# A nanobody against a bacterial DUF1330 protein

A glutamate projects from a loop of the target, a bacterial DUF1330 domain-containing protein, and the starting nanobody folds its CDR2 around it. Every structure and outcome here comes from building and assessing computer models, with nothing measured.

Target sequence: MSAYLVGDITITDAEAYAEYAKLVPSIIEKHAGRYLVRGGNAEIREGDWEPDRMVVLEFPSKQAAIDFLEDPAYAPVAAIRHANAETRLVLVEGYE

Starting nanobody: QVQLQESGGGLVQPGGSLRLSCAASGFTFSNYYMYWVRQAPEKGLEWVSTISKKGSRTYYKDSVKGRFTVSRDNAKNTLYLQMNSLKPEDAAQYYCARINLSSGSLAYRGQGTQVTVSS

Predicted structure:
Amino acid sequence: MSAYLVGDITITDAEAYAEYAKLVPSIIEKHAGRYLVRGGNAEIREGDWEPDRMVVLEFPSKQAAIDFLEDPAYAPVAAIRHANAETRLVLVEGYE
Amino acid sequence: QVQLQESGGGLVQPGGSLRLSCAASGFTFSNYYMYWVRQAPEKGLEWVSTISKKGSRTYYKDSVKGRFTVSRDNAKNTLYLQMNSLKPEDAAQYYCARINLSSGSLAYRGQGTQVTVSS
């Protein structure tokens, strides 16, 4: 049913990265995605994972999330993030 | 209020060393990745180094790898940058920074500390 993109982003060039953060919301909306978390304060409660800037996107389906990731309009925008941040990103299916 | 104050800059000869410090207050220091950035005259801010919340992971701009070491002491709310083998191109105003998590910008910076490398 719903699917989620969960990202942990460490910014290595903040001025350049800010352009990505400005451009990407409209592409997310194009694919019916929405932010559940966009830089919310993340506290380490257990384990060794030290998240930095957390993003959680909800999409109506796994295919919608894939269509977003593979949208040709997203490719040049994603390249800005790739050049200016270290990202760990997973696509995970929702529980129902 | 987020407050950051850098210190430890100065004039050194090429090949010399400096250790920068950044005192942090007004936020839970151990909950944030911390950043070093620098700015030379007529240039934009350049990212230098980043350190994770507990200090287990460090990141460096390629041009400073092997010469600079970032560290932190969460008990003292202090960030450090050990700079060795300094080059003229390292001369800049150095800032410690904390991310504005919602915008992704490094909006929280101190006044900076000047590093000058004489030739």

Numbering runs sequentially along each chain rather than by an antibody scheme. That glutamate is target E50, and residues not marked as the target's belong to the binder. Each round mutates the baseline, the best design so far, and its mutations carry forward only where stated.

## CDR1 and CDR2 along the target's loops

Q: How does Y35M in CDR1 fare?

A: It is predicted to diminish binding. Y35 hydrogen-bonds to target D52 and the backbone of target I11. Methionine lacks the hydroxyl, which may be why the variant has no reliable placement.

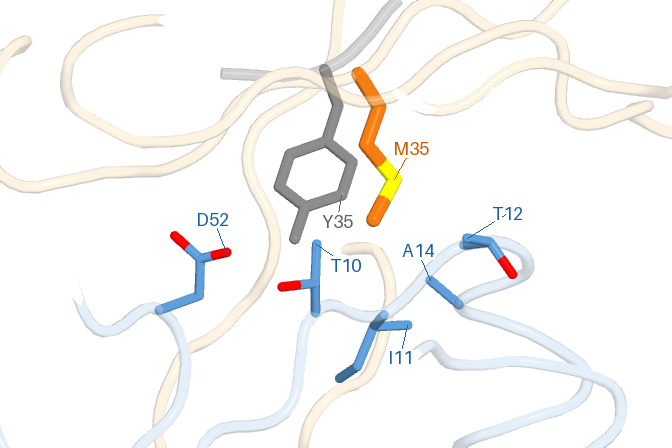
Y35M near target I11 and D52, with the old side chain gray, the new one orange and target residues blue. Dashes in these pictures mark polar contacts in a single prediction; a bond that most other predictions lack is treated as absent in the text.

Q: What follows from N31S in CDR1 with K54R in CDR2?

A: Predicted binding is about unchanged. N31 grazes target N41, A42 and E43, while serine holds no steady contact. R54 keeps the lysine's contacts with target E50 and adds target I44 and G47, without a net gain for the pair.

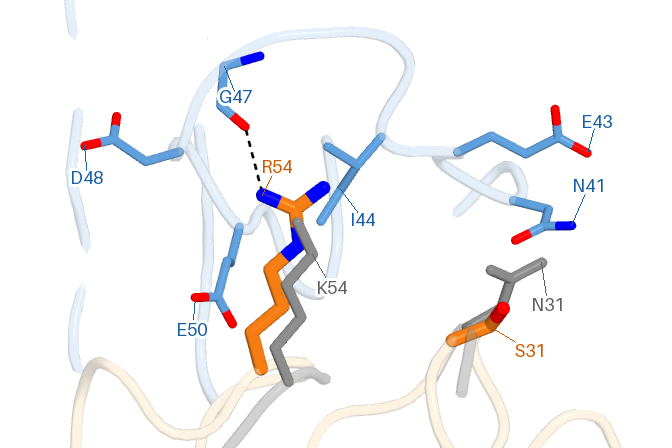
K54R and N31S with target N41, I44, G47 and E50.

Q: What do Y32W in CDR1 and Y59G in CDR2 do together?

A: The modelled interface deteriorates sharply. Y32 only brushes target N41, Y59 rests against target T10 and E86, and the variant cannot be placed with confidence. Tryptophan's bulk or glycine's flexibility could be responsible.

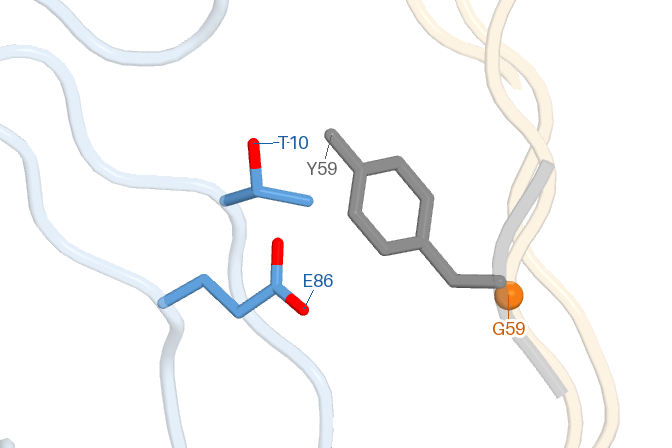
Y59G beside target T10 and E86.

Q: How does the calculation treat K54N with R57Q, both in CDR2?

A: It disfavors them. K54 lies against target E50 and bonds to it through the backbone, while R57 sits near the similarly charged target R88. Any relief of that repulsion seems outweighed, but no dependable model shows how.

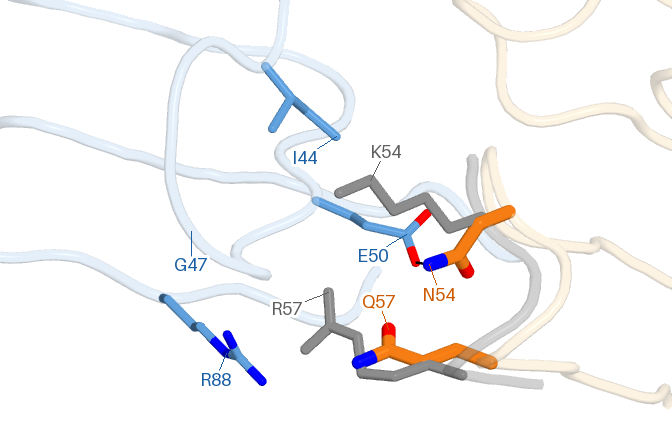
K54N and R57Q with target I44, E50 and R88.

Q: What about K53E and R57Q in CDR2, plus G104P in CDR3?

A: They are expected to hurt greatly, and no convincing pose emerges. K53 touches target I44 and hydrogen-bonds to the backbones of target A42 and P51, while G104 skims target Y17 and R53. A new acid near target E50 may be repelled, or proline may distort CDR3.

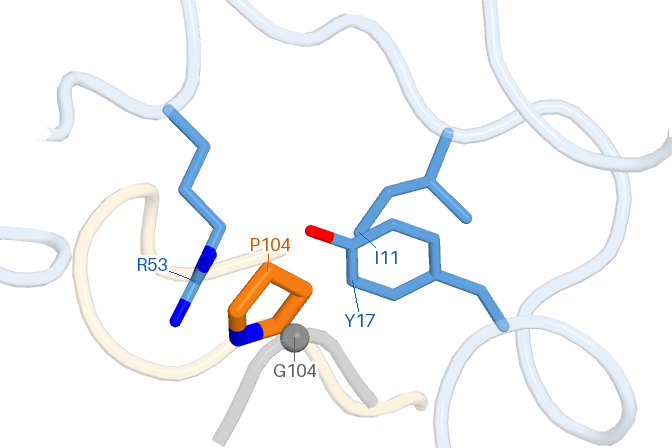
G104P, laid onto the earlier design's pose, near target I11, Y17 and R53.

Q: What happens with Y33K, R57Q and L101N, one in each CDR?

A: Predicted binding falls steeply, leaving the new contacts uncertain. Y33 lies across target T10, E50, P51 and D52, and L101 meets target G39 and R53. Losing either packing surface could matter, though the mutations cannot be separated here.

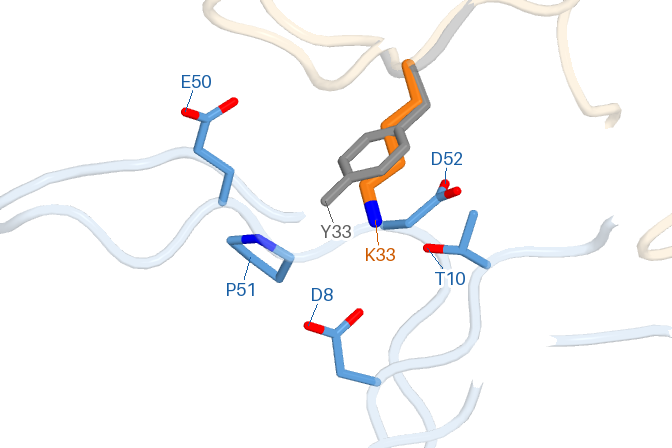
Y33K, laid onto the earlier design's pose, near target T10, E50, P51 and D52.

Q: How does S52M in CDR2 do alone?

A: It is strongly disfavored by the calculation. S52 nestles against target E50 and hydrogen-bonds to it, whereas the variant finds no trustworthy fit. Methionine cannot supply that bond and is probably too large for the space.

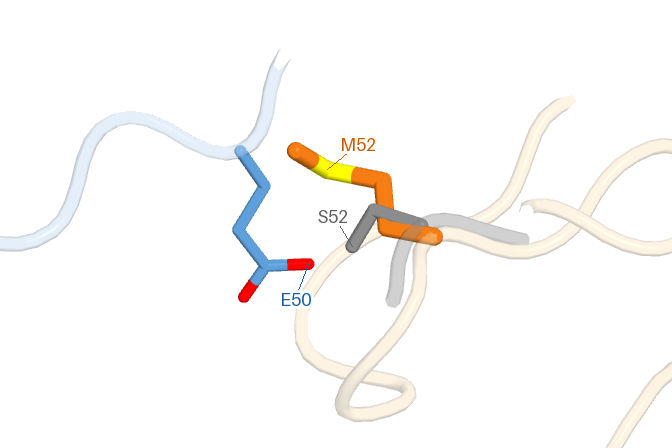
S52M beside target E50.

Q: What is the effect of Y59S in CDR2?

A: The modelled interface holds about level. The ring's packing on target T10 and E86 dwindles to a faint touch on the latter, which suggests that this packing contributes little.

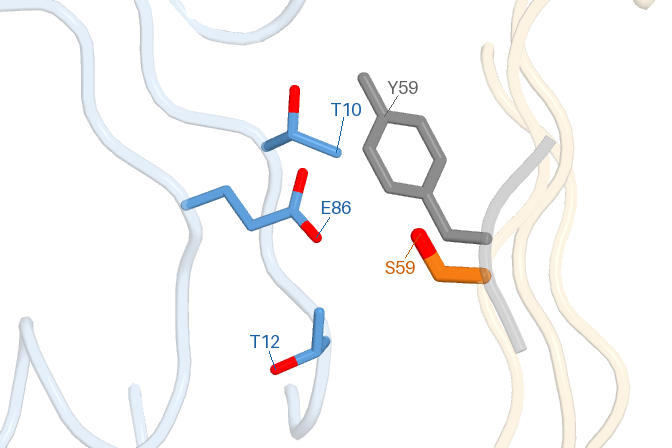
Y59S near target T10, T12 and E86.

Q: What does K54R do by itself?

A: It is predicted to boost binding and joins the baseline. Arginine retains the contacts with target E50, leans on target I44 and hydrogen-bonds to the backbone of target G47. Its longer reach and broad guanidinium group plausibly suit this loop. The contacts do not explain why pairing it with N31S shows no gain.

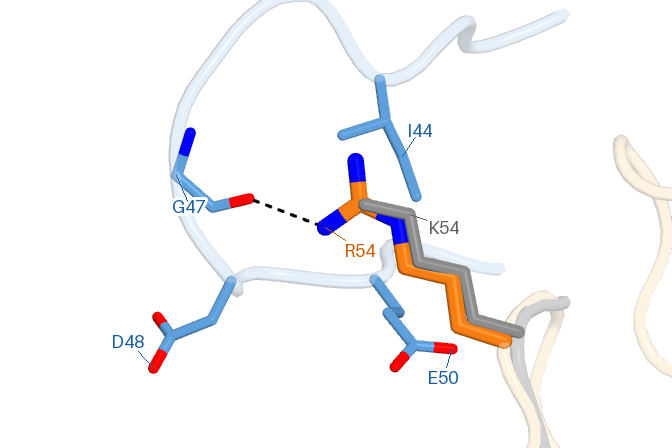
K54R with target I44, G47, D48 and E50.

## CDR2 and CDR3 around the target's charged residues

Q: How do K53E and R54N in CDR2 fare with L101E in CDR3?

A: They are predicted to diminish binding severely, and the variant has no credible pose. K53 and R54 both donate hydrogen bonds to the target's backbone, and L101 touches target G39. Removing positive charges while adding acids probably suits target E50 and D52 poorly.

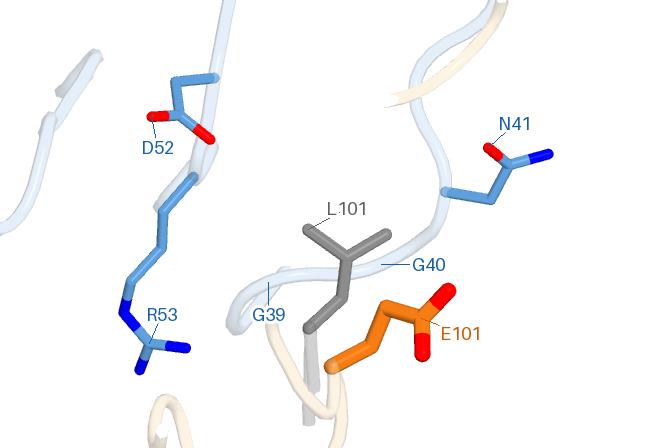
L101E near target G39, D52 and R53.

Q: What comes of R57K in CDR2 with I99V in CDR3?

A: The pair is expected to hurt. Lysine leaves a positive charge beside target R88, and the shorter valine loses the contact I99 makes with target R53. That lost packing is a possible cause, but neither mutation is tested alone.

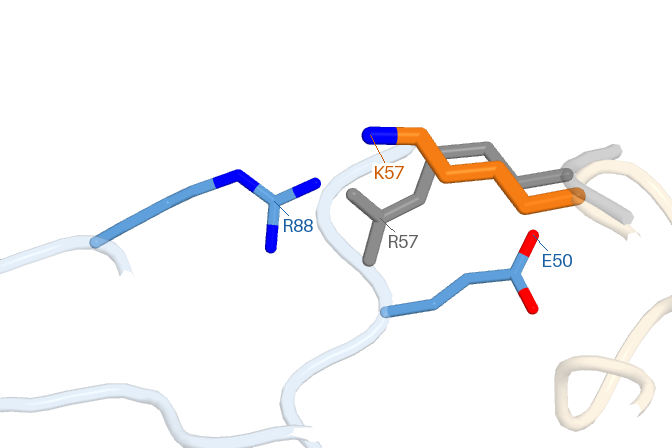
R57K with target E50 and R88.

Q: What about S52D and R54F in CDR2, with L101H in CDR3?

A: The modelled interface deteriorates badly, with no clear arrangement of the partners. Aspartate puts an acid where S52 bonds to target E50, phenylalanine cannot copy the bond from R54 to target G47, and histidine replaces a leucine resting on target G39. Any of these could contribute.

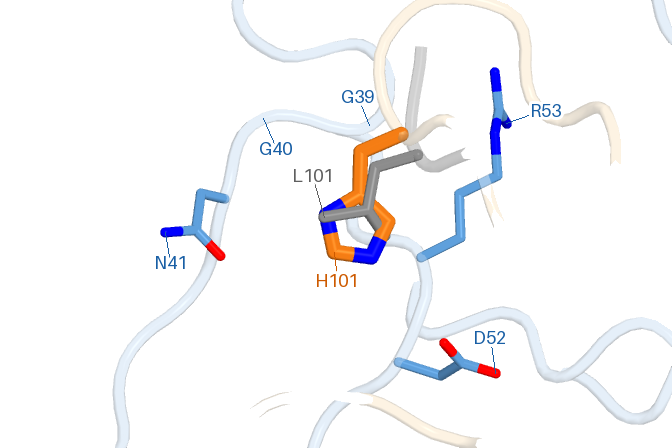
L101H near target G39, N41, D52 and R53.

Q: How do I99L and G104L, both in CDR3, turn out?

A: The calculation favors them, and both enter the baseline. Position 99 shifts its packing from target R53 to target I11. L104 settles against target R53 and the helix residue Y17, plausibly filling space that glycine leaves empty.

Nearby, Y35 trades its bond to target D52 for packing on target I11, Y59 bonds to target E86, L101 reaches target D52, and L106 leaves target A14.

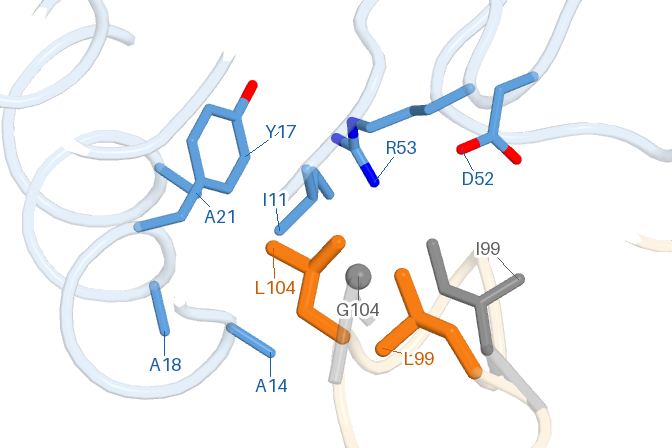
G104L and I99L with target I11, Y17 and R53.

Q: What results from R57E in CDR2 with L101Y and S105T in CDR3?

A: The modelled interface improves, and all three carry forward. E57 turns the like-charge pairing with target R88 into a salt bridge. Where leucine packs against target G39, D52 and R53, Y101 covers target G40, N41, D52 and R53 and hydrogen-bonds to target N41 and D52. Position 105 makes no lasting contact either way.

Y32 also gains packing on target N41, while Y59 loses its bond to target E86 and L99 leaves target I11. E57 and Y101 are both plausible contributors, but neither is isolated.

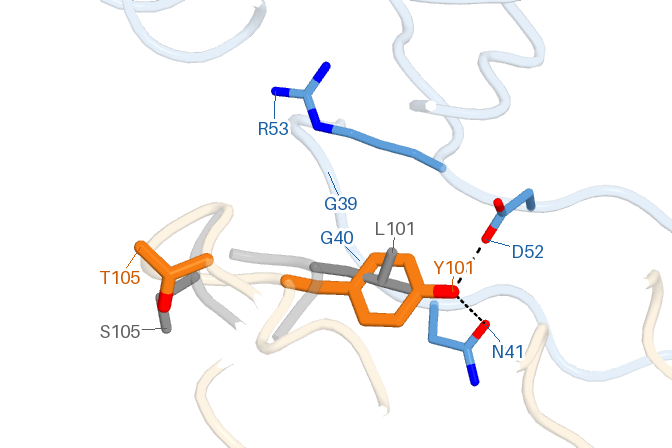
L101Y and S105T with target G40, N41, D52 and R53.

Q: What does L104G in CDR3 do?

A: It is predicted to diminish binding. Glycine only skims target Y17 and R53, where leucine packs. Y101 and S102 gain backbone bonds to target R53, and L106 returns to target A14, but these apparently fail to compensate. This reversal supports a contribution from L104 itself.

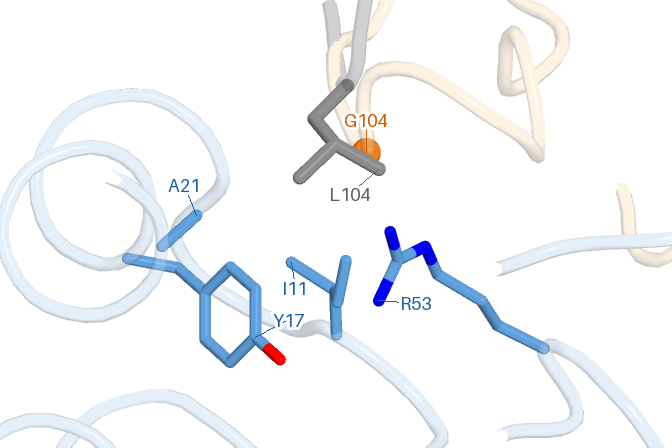
L104G near target I11, Y17, A21 and R53.

## The target's stretch from N41 to P51

Q: How does S56K in CDR2 fare?

A: It is expected neither to help nor to hurt. Serine's hydrogen bond to target E50 gives way to packing on that residue and a salt bridge with target D48, seemingly an even trade.

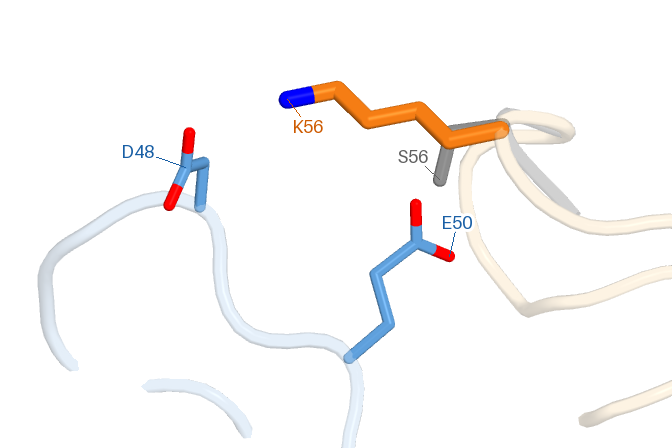
S56K with target D48 and E50.

Q: What does N31S in CDR1 do alone?

A: The calculation is essentially indifferent. In this baseline, position 31 bonds to target N41 through its backbone, which serine does too. S56 gains a backbone bond to target E50 without evident benefit.

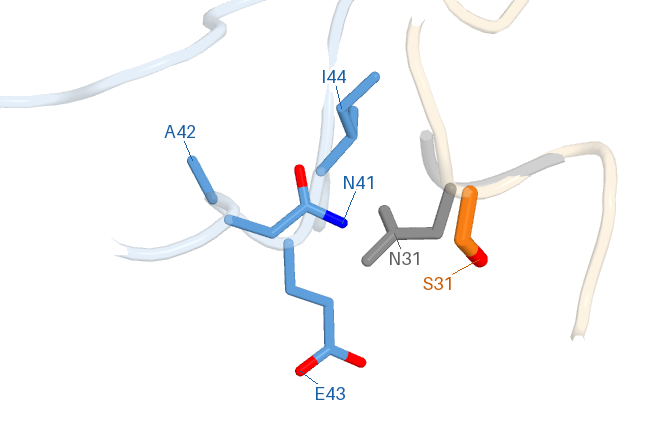
N31S near target N41, A42 and E43.

Q: What happens when S52M is paired with K53P in CDR2?

A: Predicted binding drops heavily, and the variant's position is unresolved. Methionine removes the hydroxyl that bonds to target E50. Proline lacks both the backbone NH that K53 offers that glutamate and the amine that can reach target N41, A42 and P51. Since S52M is already very costly in an earlier baseline, proline's share is unknown.

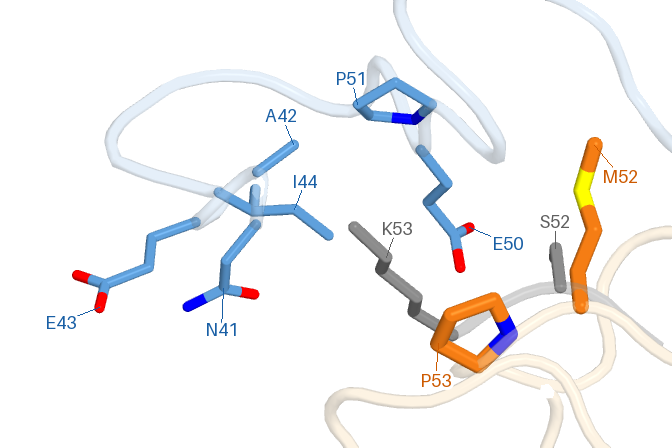
K53P and S52M with target N41, A42, E50 and P51.

## The whole interface

The best design carries K54R, R57E, I99L, L101Y, G104L and S105T. It is predicted to bind far better than the start, and its modelled interface is moderately confident.

Final nanobody: QVQLQESGGGLVQPGGSLRLSCAASGFTFSNYYMYWVRQAPEKGLEWVSTISKRGSETYYKDSVKGRFTVSRDNAKNTLYLQMNSLKPEDAAQYYCARLNYSSLTLAYRGQGTQVTVSS

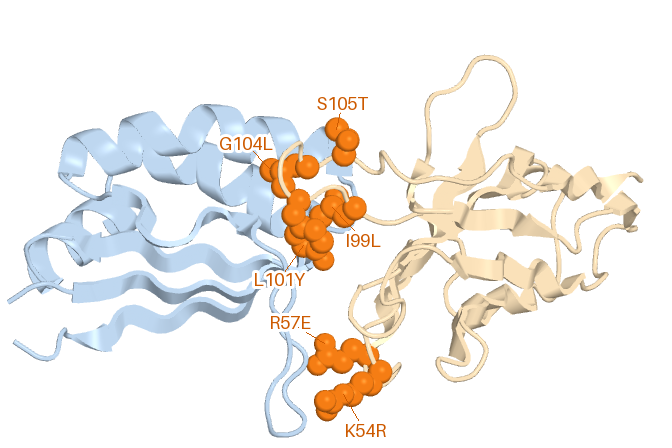
The final complex, with the target pale blue, the binder pale orange and side chains that differ from the start as orange spheres.

Around target E50, the predictions favor a small hydrogen-bond donor at binder position 52 and arginine at 54. They also favor tyrosine at 35, by target I11, and leucine's nonpolar bulk at 104, against target Y17 and R53. Single mutations support each of these choices.

Combined mutations suggest, less firmly, tyrosines at 33 and 101 around target D52, lysine at 53, and an acid at 57 facing target R88. Positions 31, 56 and 59 tolerate the single substitutions tried.

The predictions argue against methionine at 35 or 52, glycine at 104, and combinations that bring acids into the part of CDR2 that holds target E50.